Client: The target is copper/zinc superoxide dismutase (SODC) from Actinoalloteichus: MVPTGSKVAVTAWGLWDGRTNIVLGVTGLTPGHAYGAHLHQEPCGDEPEDAGPHYQNEVDPVQPSVDPAYANPENEVWLDFTPDADGEAVAMTSVGWRPTGSERRSVVIHAHHTATGEGEAGTAGERLACVTVRA

The starting design is a 66-residue minibinder: DRIVEFEIDLPRSEFTMEVFAREIIRALRDFPGVQELQIESIEESAGRVRVRLRARYNSGARLRIF

Backbone model:
């Protein structure tokens, strides 16, 4: 689902009012396939789980977090996308806070669009690929 | 590690997150691999927004596929 030769670019910038804008660009992915993508706490490692959980501005005391009060696009960074016919996509979002505590984190691409329902919120299936970012 | 600096310069009337995102992707397609992007400056003048960016990449460092 993520072919060799796929490319990804991530940029994030803060605004003076405390908001953060994040943009994900991808090329070489499967046209028409719904992917989930999220900011994760840790840089990428050799294993999918090394990226850790989603970064949450307000941390869910129950882990793994599947409660929509915490796992939602205002409390996390969600960058879901569906590549066009050329295998390209751009996802963008804005959150009202800035990540703290670390200078390096990751964006992880998942096999499905992110679920929003109770008991499954924030889940998007298998971790397919990871890129380390400064966010 | 290598560093690439580039600039995105758009009319303010066209400066939306979507257009900016598309320009970022266009600018980075020649620099494959893991990117660390930093906004060096954002300037608005004469009806235009000029964003200077710094990308750090390693041609051996790439999207990690599992």
């Amino acid at each position: 689902m993520v072919p060799t030769g796929s490319k990804v670019a991530v940029t994030a910038w803060g605004l003076w009012d405390g908001r953060t804008n994040i943009v994900l660009g991808v090329t070489g992915l499967t046209p028409g396939h719904a992917y989930g993508a999220h900011l994760h706490q840790e840089p990428c490692g050799d294993e999918p789980e090394d990226a850790g959980p989603h970064y949450q501005n307000e941390v869910d005391p129950v882990q793994p977090s599947v409660d929509p009060a915490y796992a939602n696009p205002e409390n996390e960074v969600w960058l879901d996308f569906t590549p066009d016919a050329d295998g390209e996509a751009v996802a963008m979002t804005s959150v009202g806070w800035r990540p703290t505590g670390s200078e390096r984190r990751s964006v992880v691409i998942h096999a499905h669009h992110t679920a929003t329902g109770e008991g499954e919120a924030g889940t998007a299936g298998e971790r397919l690929a990871c890129v380390t970012v400064r966010a | 590690d290598r560093i690439v600096e580039f600039e995105i310069d758009l009319p303010r009337s066209e400066f939306t997150m979507e257009v900016f995102a598309r320009e970022i992707i266009r600018a980075l397609r020649d620099f494959p691999g893991v990117q660390e992007l930093q906004i060096e400056s954002i300037e608005e003048s004469a009806g235009r927004v000029r964003v200077r960016l710094r990308a750090r990449y390693n041609s051996g460092a790439r999207l990690r596929i599992f």

Where does it sit?

Consultant: Its first helix and second strand lie against a target sheet bearing Thr11, Trp13, Val23, Val90 and Met92, while its tail runs along target Leu128 to Cys130. All structures and binding outcomes here are computed, not measured.

Client: What does binder Phe66 to Ala do?

Consultant: It is predicted to impair binding. This terminal Phe rests against target Glu47, Pro48 and Arg127 to Cys130, with a backbone hydrogen bond to Leu128. The mutant cannot be placed reliably, suggesting that the ring helps anchor the tail.

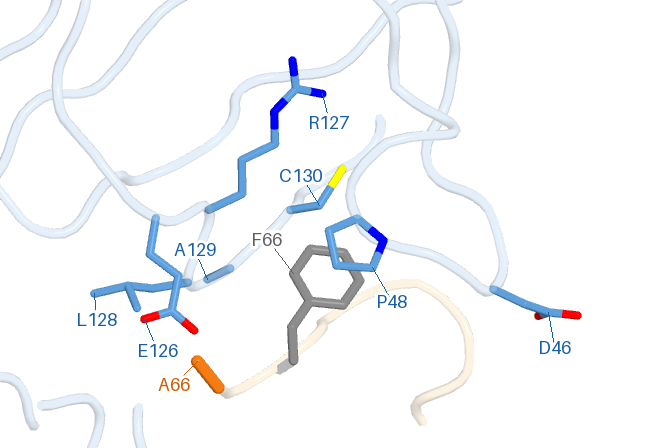
Phe66 to Ala near target Pro48 and Leu128, with the old side chain gray, the new one orange and target residues blue. Throughout, dashed lines are the polar contacts of just the one model drawn; only those that persist from model to model count as bonds in the text.

Client: And Glu18 to Phe, Leu37 to Arg, Leu63 to Gln and Ile65 to Val?

Consultant: That mutant underperforms in silico. The original residues touch target Met92, Thr11, the Val8 region and Val2, respectively. No dependable pose emerges, and the blame cannot be assigned to one replacement.

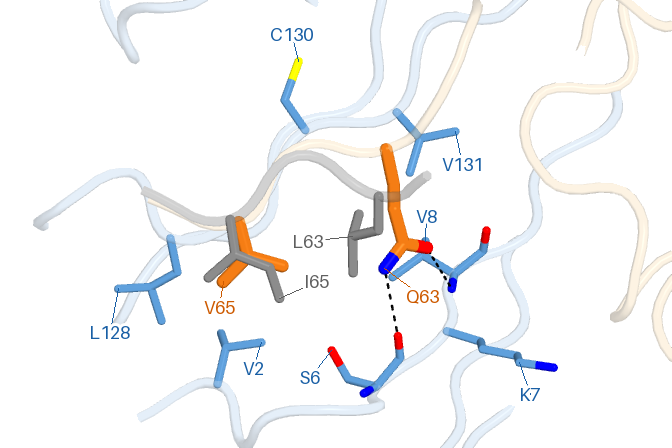
Leu63 to Gln and Ile65 to Val near target Val2 and Val8.

Client: What about Met17 to Asn with Leu28 to Tyr?

Consultant: A large predicted gain, making this the current lead. At one end of the helix, Met17 lies against target Asn21 and Met92, whereas Asn hydrogen-bonds to target Asp17 and Asn21. At the other, Leu28 only grazes target Ala9, whereas Tyr covers Ala9, Val23, Gly25 and Val90 and hydrogen-bonds along Ala9 to Thr11. Both seem to satisfy polar groups, but they arrive together and the pose shifts, so neither earns sole credit.

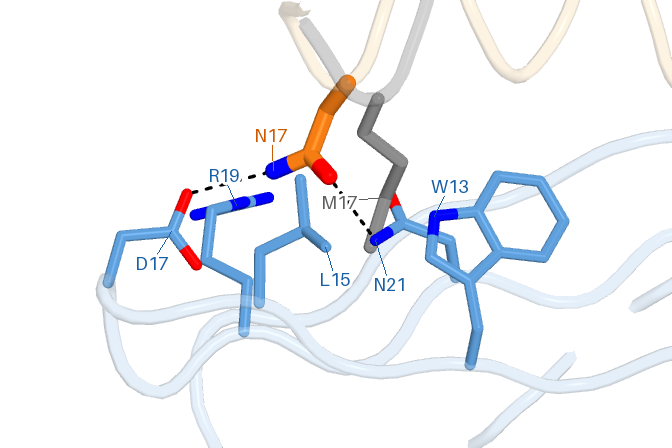
Met17 to Asn near target Asp17 and Asn21, with the old binder laid onto the new pose.

Client: From that lead, Phe66 to Met?

Consultant: The modelled interaction gets weaker. Met keeps no lasting hold on the ring's site around target Pro48, and binder Leu63 leaves target Ser6, Val8 and Ala129. The tail apparently relocates, as binder Arg64 now pairs with target Asp86 and Glu88.

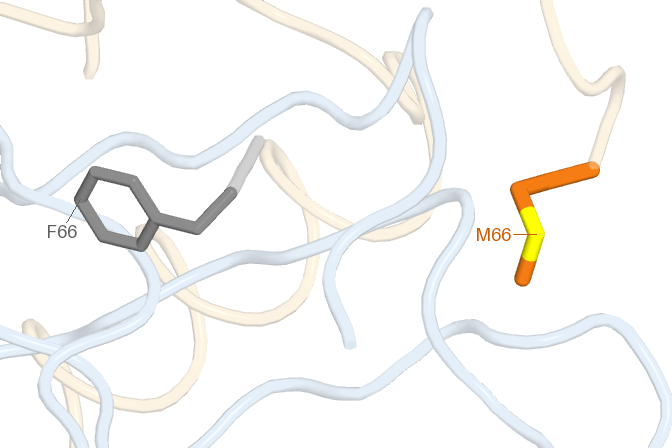
Phe66 to Met, with the old binder laid onto the new pose.

Client: Ile39 to Lys?

Consultant: It is predicted to be very harmful. Ile39, on the second strand, sits against target Thr11 and Trp13, and the mutant has no convincing placement. A charge probably suits that largely nonpolar contact poorly.

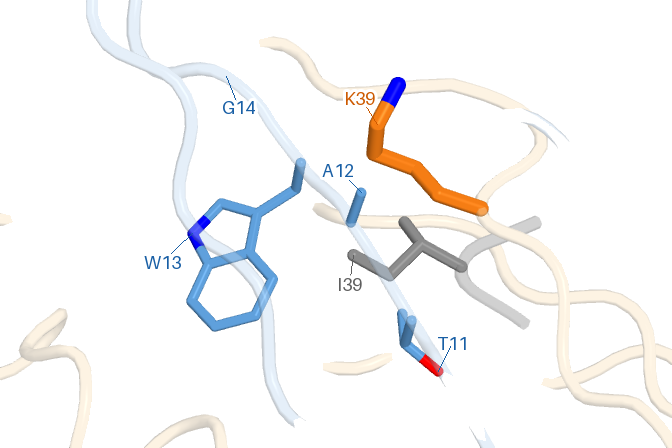
Ile39 to Lys near target Thr11 and Trp13.

Client: Ala21 to Gly?

Consultant: This is predicted to improve binding and joins the current lead. The helix's Ala21 presses on target Trp13 and Met92, which Gly only brushes. Removing the methyl may ease crowding, though the contacts do not really explain the gain.

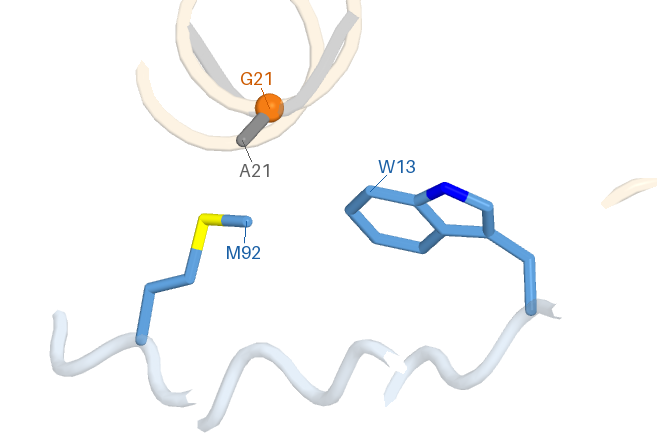
Ala21 to Gly near target Trp13 and Met92.

Client: How does Asn17 to Ala fare?

Consultant: It brings a large predicted loss. In the current lead, Asn17 hydrogen-bonds to target Trp13, Asp17 and Asn21, while Ala merely touches Asn21. This isolated replacement suggests that the amide's bonds matter.

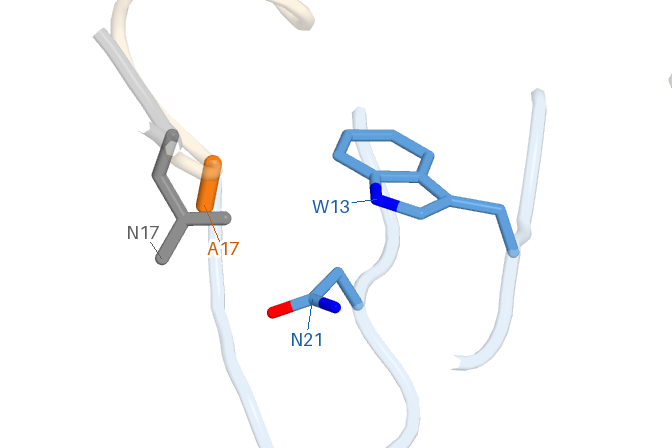
Asn17 to Ala near target Trp13 and Asn21, with the old binder laid onto the new pose.

Client: Gly33 to His with Phe66 to Val?

Consultant: The modelled interaction gets much weaker. Loop position 33 hardly reaches the target either way. Val66 lets go of the ring's site, and binder Arg64 loses its salt bridge to target Asp46 and backbone bond to Cys130. The tail is the likelier culprit.

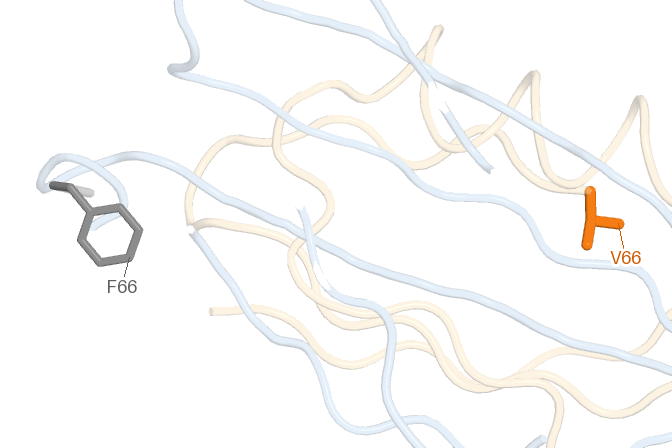
Phe66 to Val, with the old binder laid onto the new pose.

Client: What of Phe66 to Met, now with Gly21 present?

Consultant: It underperforms badly in silico. Met keeps the backbone bond to target Leu128 but lacks the ring's contacts with Glu47 and Ala129, and binder Tyr28 loses its bond to target Val10. These modest differences hardly explain so large a drop.

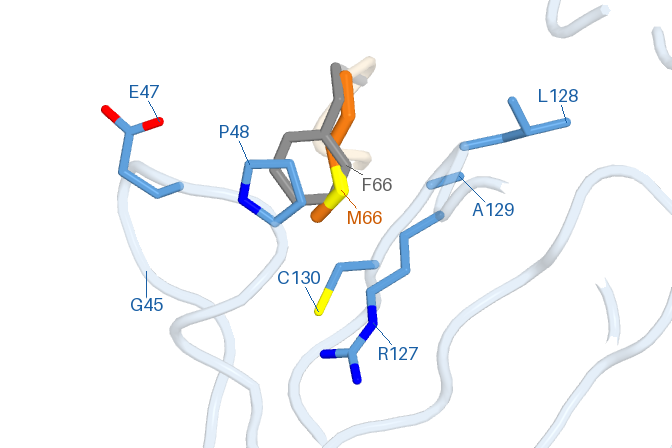
Phe66 to Met near target Glu47, Pro48 and Ala129.

Client: Asn17 to Leu, Gln35 to Leu, Ile39 to Val and Phe66 to Met?

Consultant: Together they are predicted to impair binding severely, and the pose becomes uncertain. Leu cannot make Asn17's side-chain hydrogen bonds, a plausible cause, but the residues facing target Lys7, Trp13 and Pro48 change too.

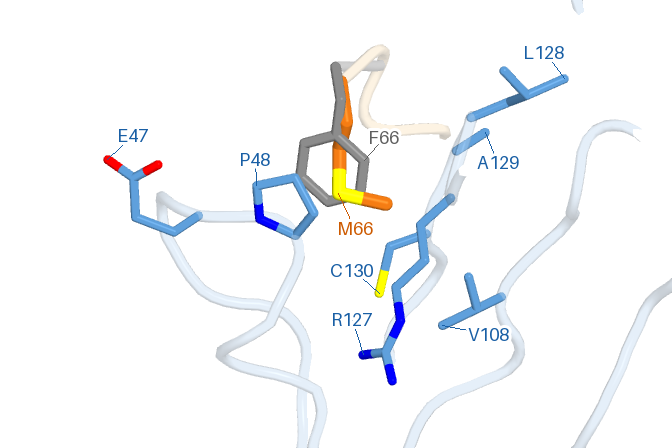
Phe66 to Met near target Pro48 and Leu128.

Client: Ala61 to Tyr?

Consultant: It is predicted to be harmless, without a clear benefit, so the current lead stays. Ala61, in the tail loop, has no persistent partner. Tyr hydrogen-bonds to the backbone of target Val8, showing that an extra bond need not help.

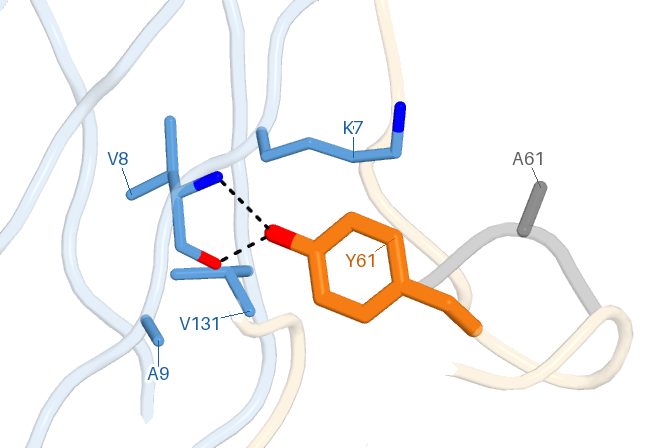
Ala61 to Tyr near target Lys7 and Val8.

Client: Phe20 to Tyr with Pro32 to Asn?

Consultant: A steep predicted loss, with no trustworthy pose. The helix's Phe20 leans on target Trp13, while loop Pro32 skims target Thr27 and Glu88. The added hydroxyl might fit poorly, or the loop might need proline's rigidity.

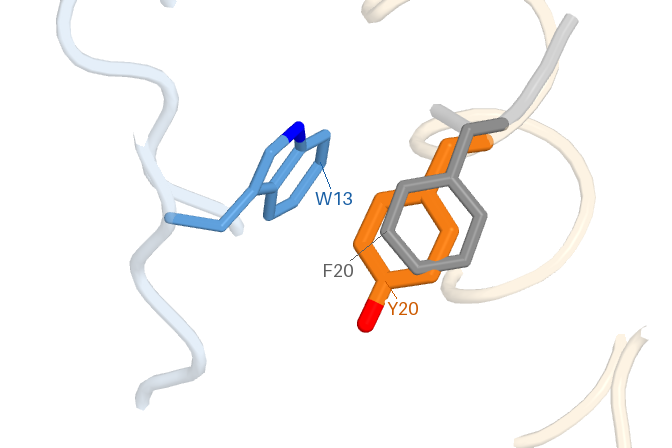
Phe20 to Tyr beside target Trp13, with the mutant laid onto the earlier pose.

Client: Ile65 to Val alone?

Consultant: Predicted binding is essentially unchanged, and Ile stays. Both tail residues touch target Val2, so the extra carbon appears dispensable.

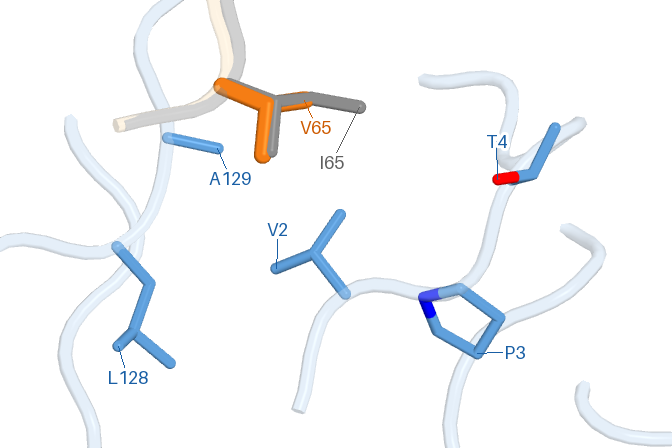
Ile65 to Val near target Val2.

Client: Ile24 to Val, Ile25 to Phe, Leu63 to Tyr and Phe66 to Glu?

Consultant: This set is predicted to be very harmful and leaves the placement unresolved. The helix isoleucines cover target Thr11, Trp13, Val23, Val90 and Met92, while the tail pair meets target Ala129 and its surroundings. Resizing side chains and adding a charge may disrupt both patches.

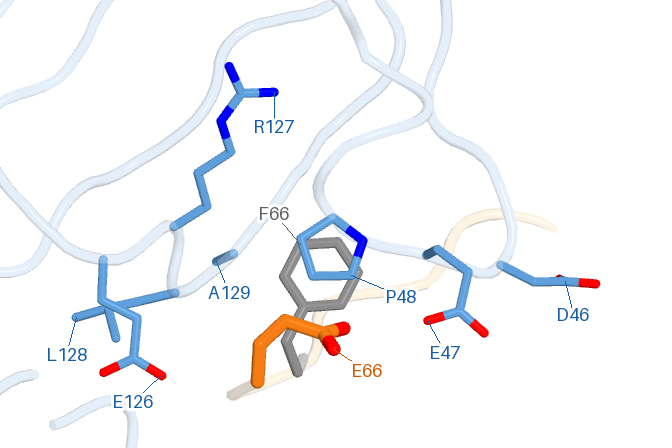
Phe66 to Glu near target Asp46, Glu47 and Pro48.

Client: Ile25 to Tyr with Val34 to Ile?

Consultant: The modelled interaction gets far weaker. Tyr25 keeps target Val90 but loses Met92, and binder Tyr28 loses bonds to the backbone of target Ala9 and Val10. Loop position 34 stays peripheral, so perhaps the bulkier Tyr25 unsettles the helix.

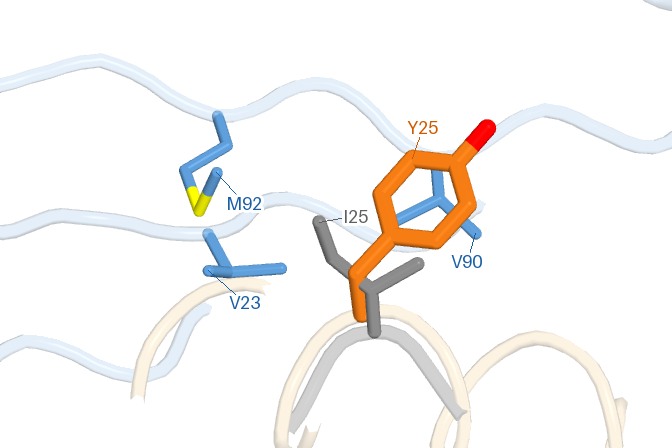
Ile25 to Tyr near target Val90 and Met92.

Client: Phe31 to Tyr, Gln35 to Val, Ala61 to Tyr and Phe66 to Met?

Consultant: This mutant outperforms in silico and becomes the current lead. Loop position 31 has no stable contact before or after. Val35 touches target Lys7 as Gln does, and Tyr61 now joins it. Binder Arg64 gains target Cys44, while Met66 again lacks target Glu47 and Ala129. Packing around target Lys7 may compensate, but alone Tyr61 is predicted to be neutral and Met66 harmful, so only the combination can be credited.

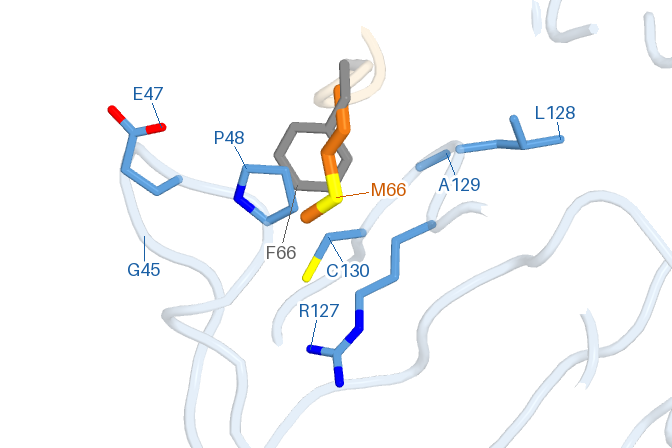
Phe66 to Met near target Pro48, Arg127 and Cys130.

Client: Arg29 to Met?

Consultant: It is predicted to impair binding greatly. The helix's Arg29 scarcely meets target Val90, whereas Met engages target Lys7 and Thr27. The binder shifts, however, and its Asn17 loses bonds to target Trp13 and Asp17. The new contacts seem to cost more valuable ones.

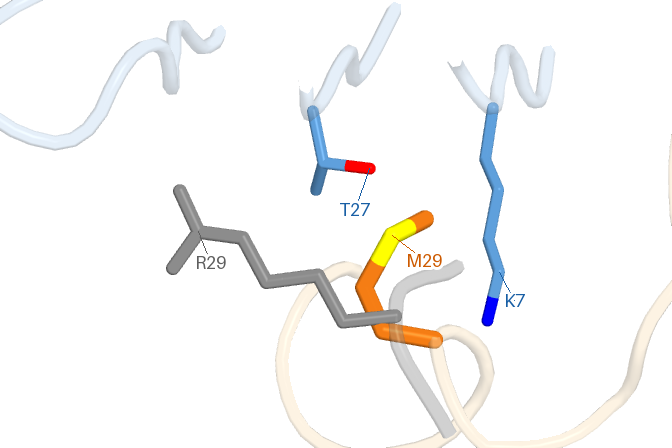
Arg29 to Met near target Lys7 and Thr27, with the old binder laid onto the new pose.

Client: Phe20 to Val, Ile24 to Phe, Ile39 to Met and Leu63 to Ala?

Consultant: The result is a large predicted loss, and no reliable pose remains. In the current lead, Phe20 and Ile24 on the helix and Ile39 on the strand all rest against target Trp13, while the tail's Leu63 covers target Ser6, Val8 and Ala129. The replacements are all nonpolar, which suggests that shape matters as well as hydrophobicity, though none can be blamed individually.

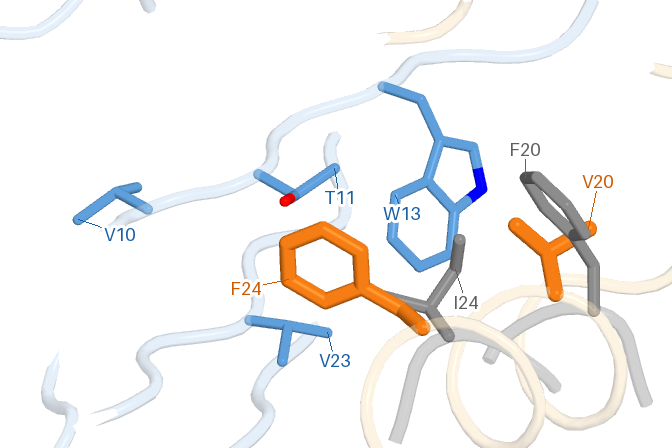
Ile24 to Phe and Phe20 to Val near target Thr11, Trp13 and Val23, with the mutant laid onto the earlier pose.

Client: Which design comes out best?

Consultant: The one carrying Asn17, Gly21, Tyr28, Tyr31, Val35, Tyr61 and Met66, which far outperforms the start in silico and has a confidently predicted interface: DRIVEFEIDLPRSEFTNEVFGREIIRAYRDYPGVVELQIESIEESAGRVRVRLRARYNSGYRLRIM

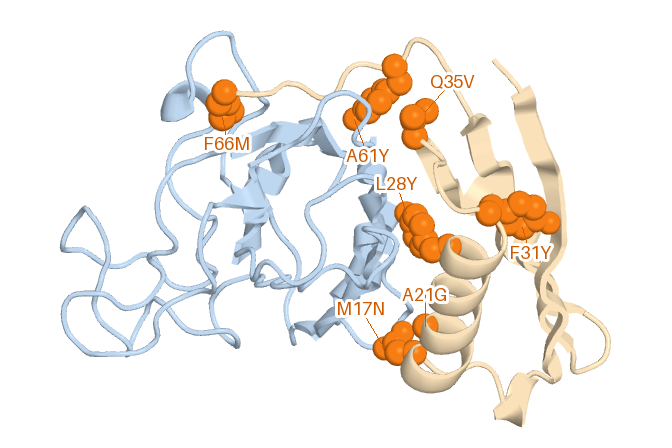
The whole final complex, with the target pale blue, the binder pale orange and side chains that differ from the start as orange spheres.

Client: So what does this target want from a binder?

Consultant: The predictions favor a helix with hydrogen bonds at both ends: Asn17 facing target Trp13, Asp17 and Asn21, and Tyr28 reaching target Ala9 and Thr11, although Tyr28 is never tested alone. Between them they favor a tiny residue at 21 and nonpolar Phe20, Ile24 and Ile25, joined by the strand's Ile39, over the target sheet.

In the tail, they favor Leu63 against target Val8, Arg64 paired with target Asp46, and backbone bonds to target Leu128 and Cys130. Binder position 66 suits a large nonpolar side chain, with Phe the safer choice and Met succeeding in just one combination. Positions 61 and 65 allow some variation. The predictions argue against a positive charge at 39, small residues at 66, removing the amide at 17, and new contacts that pull the helix off its existing ones.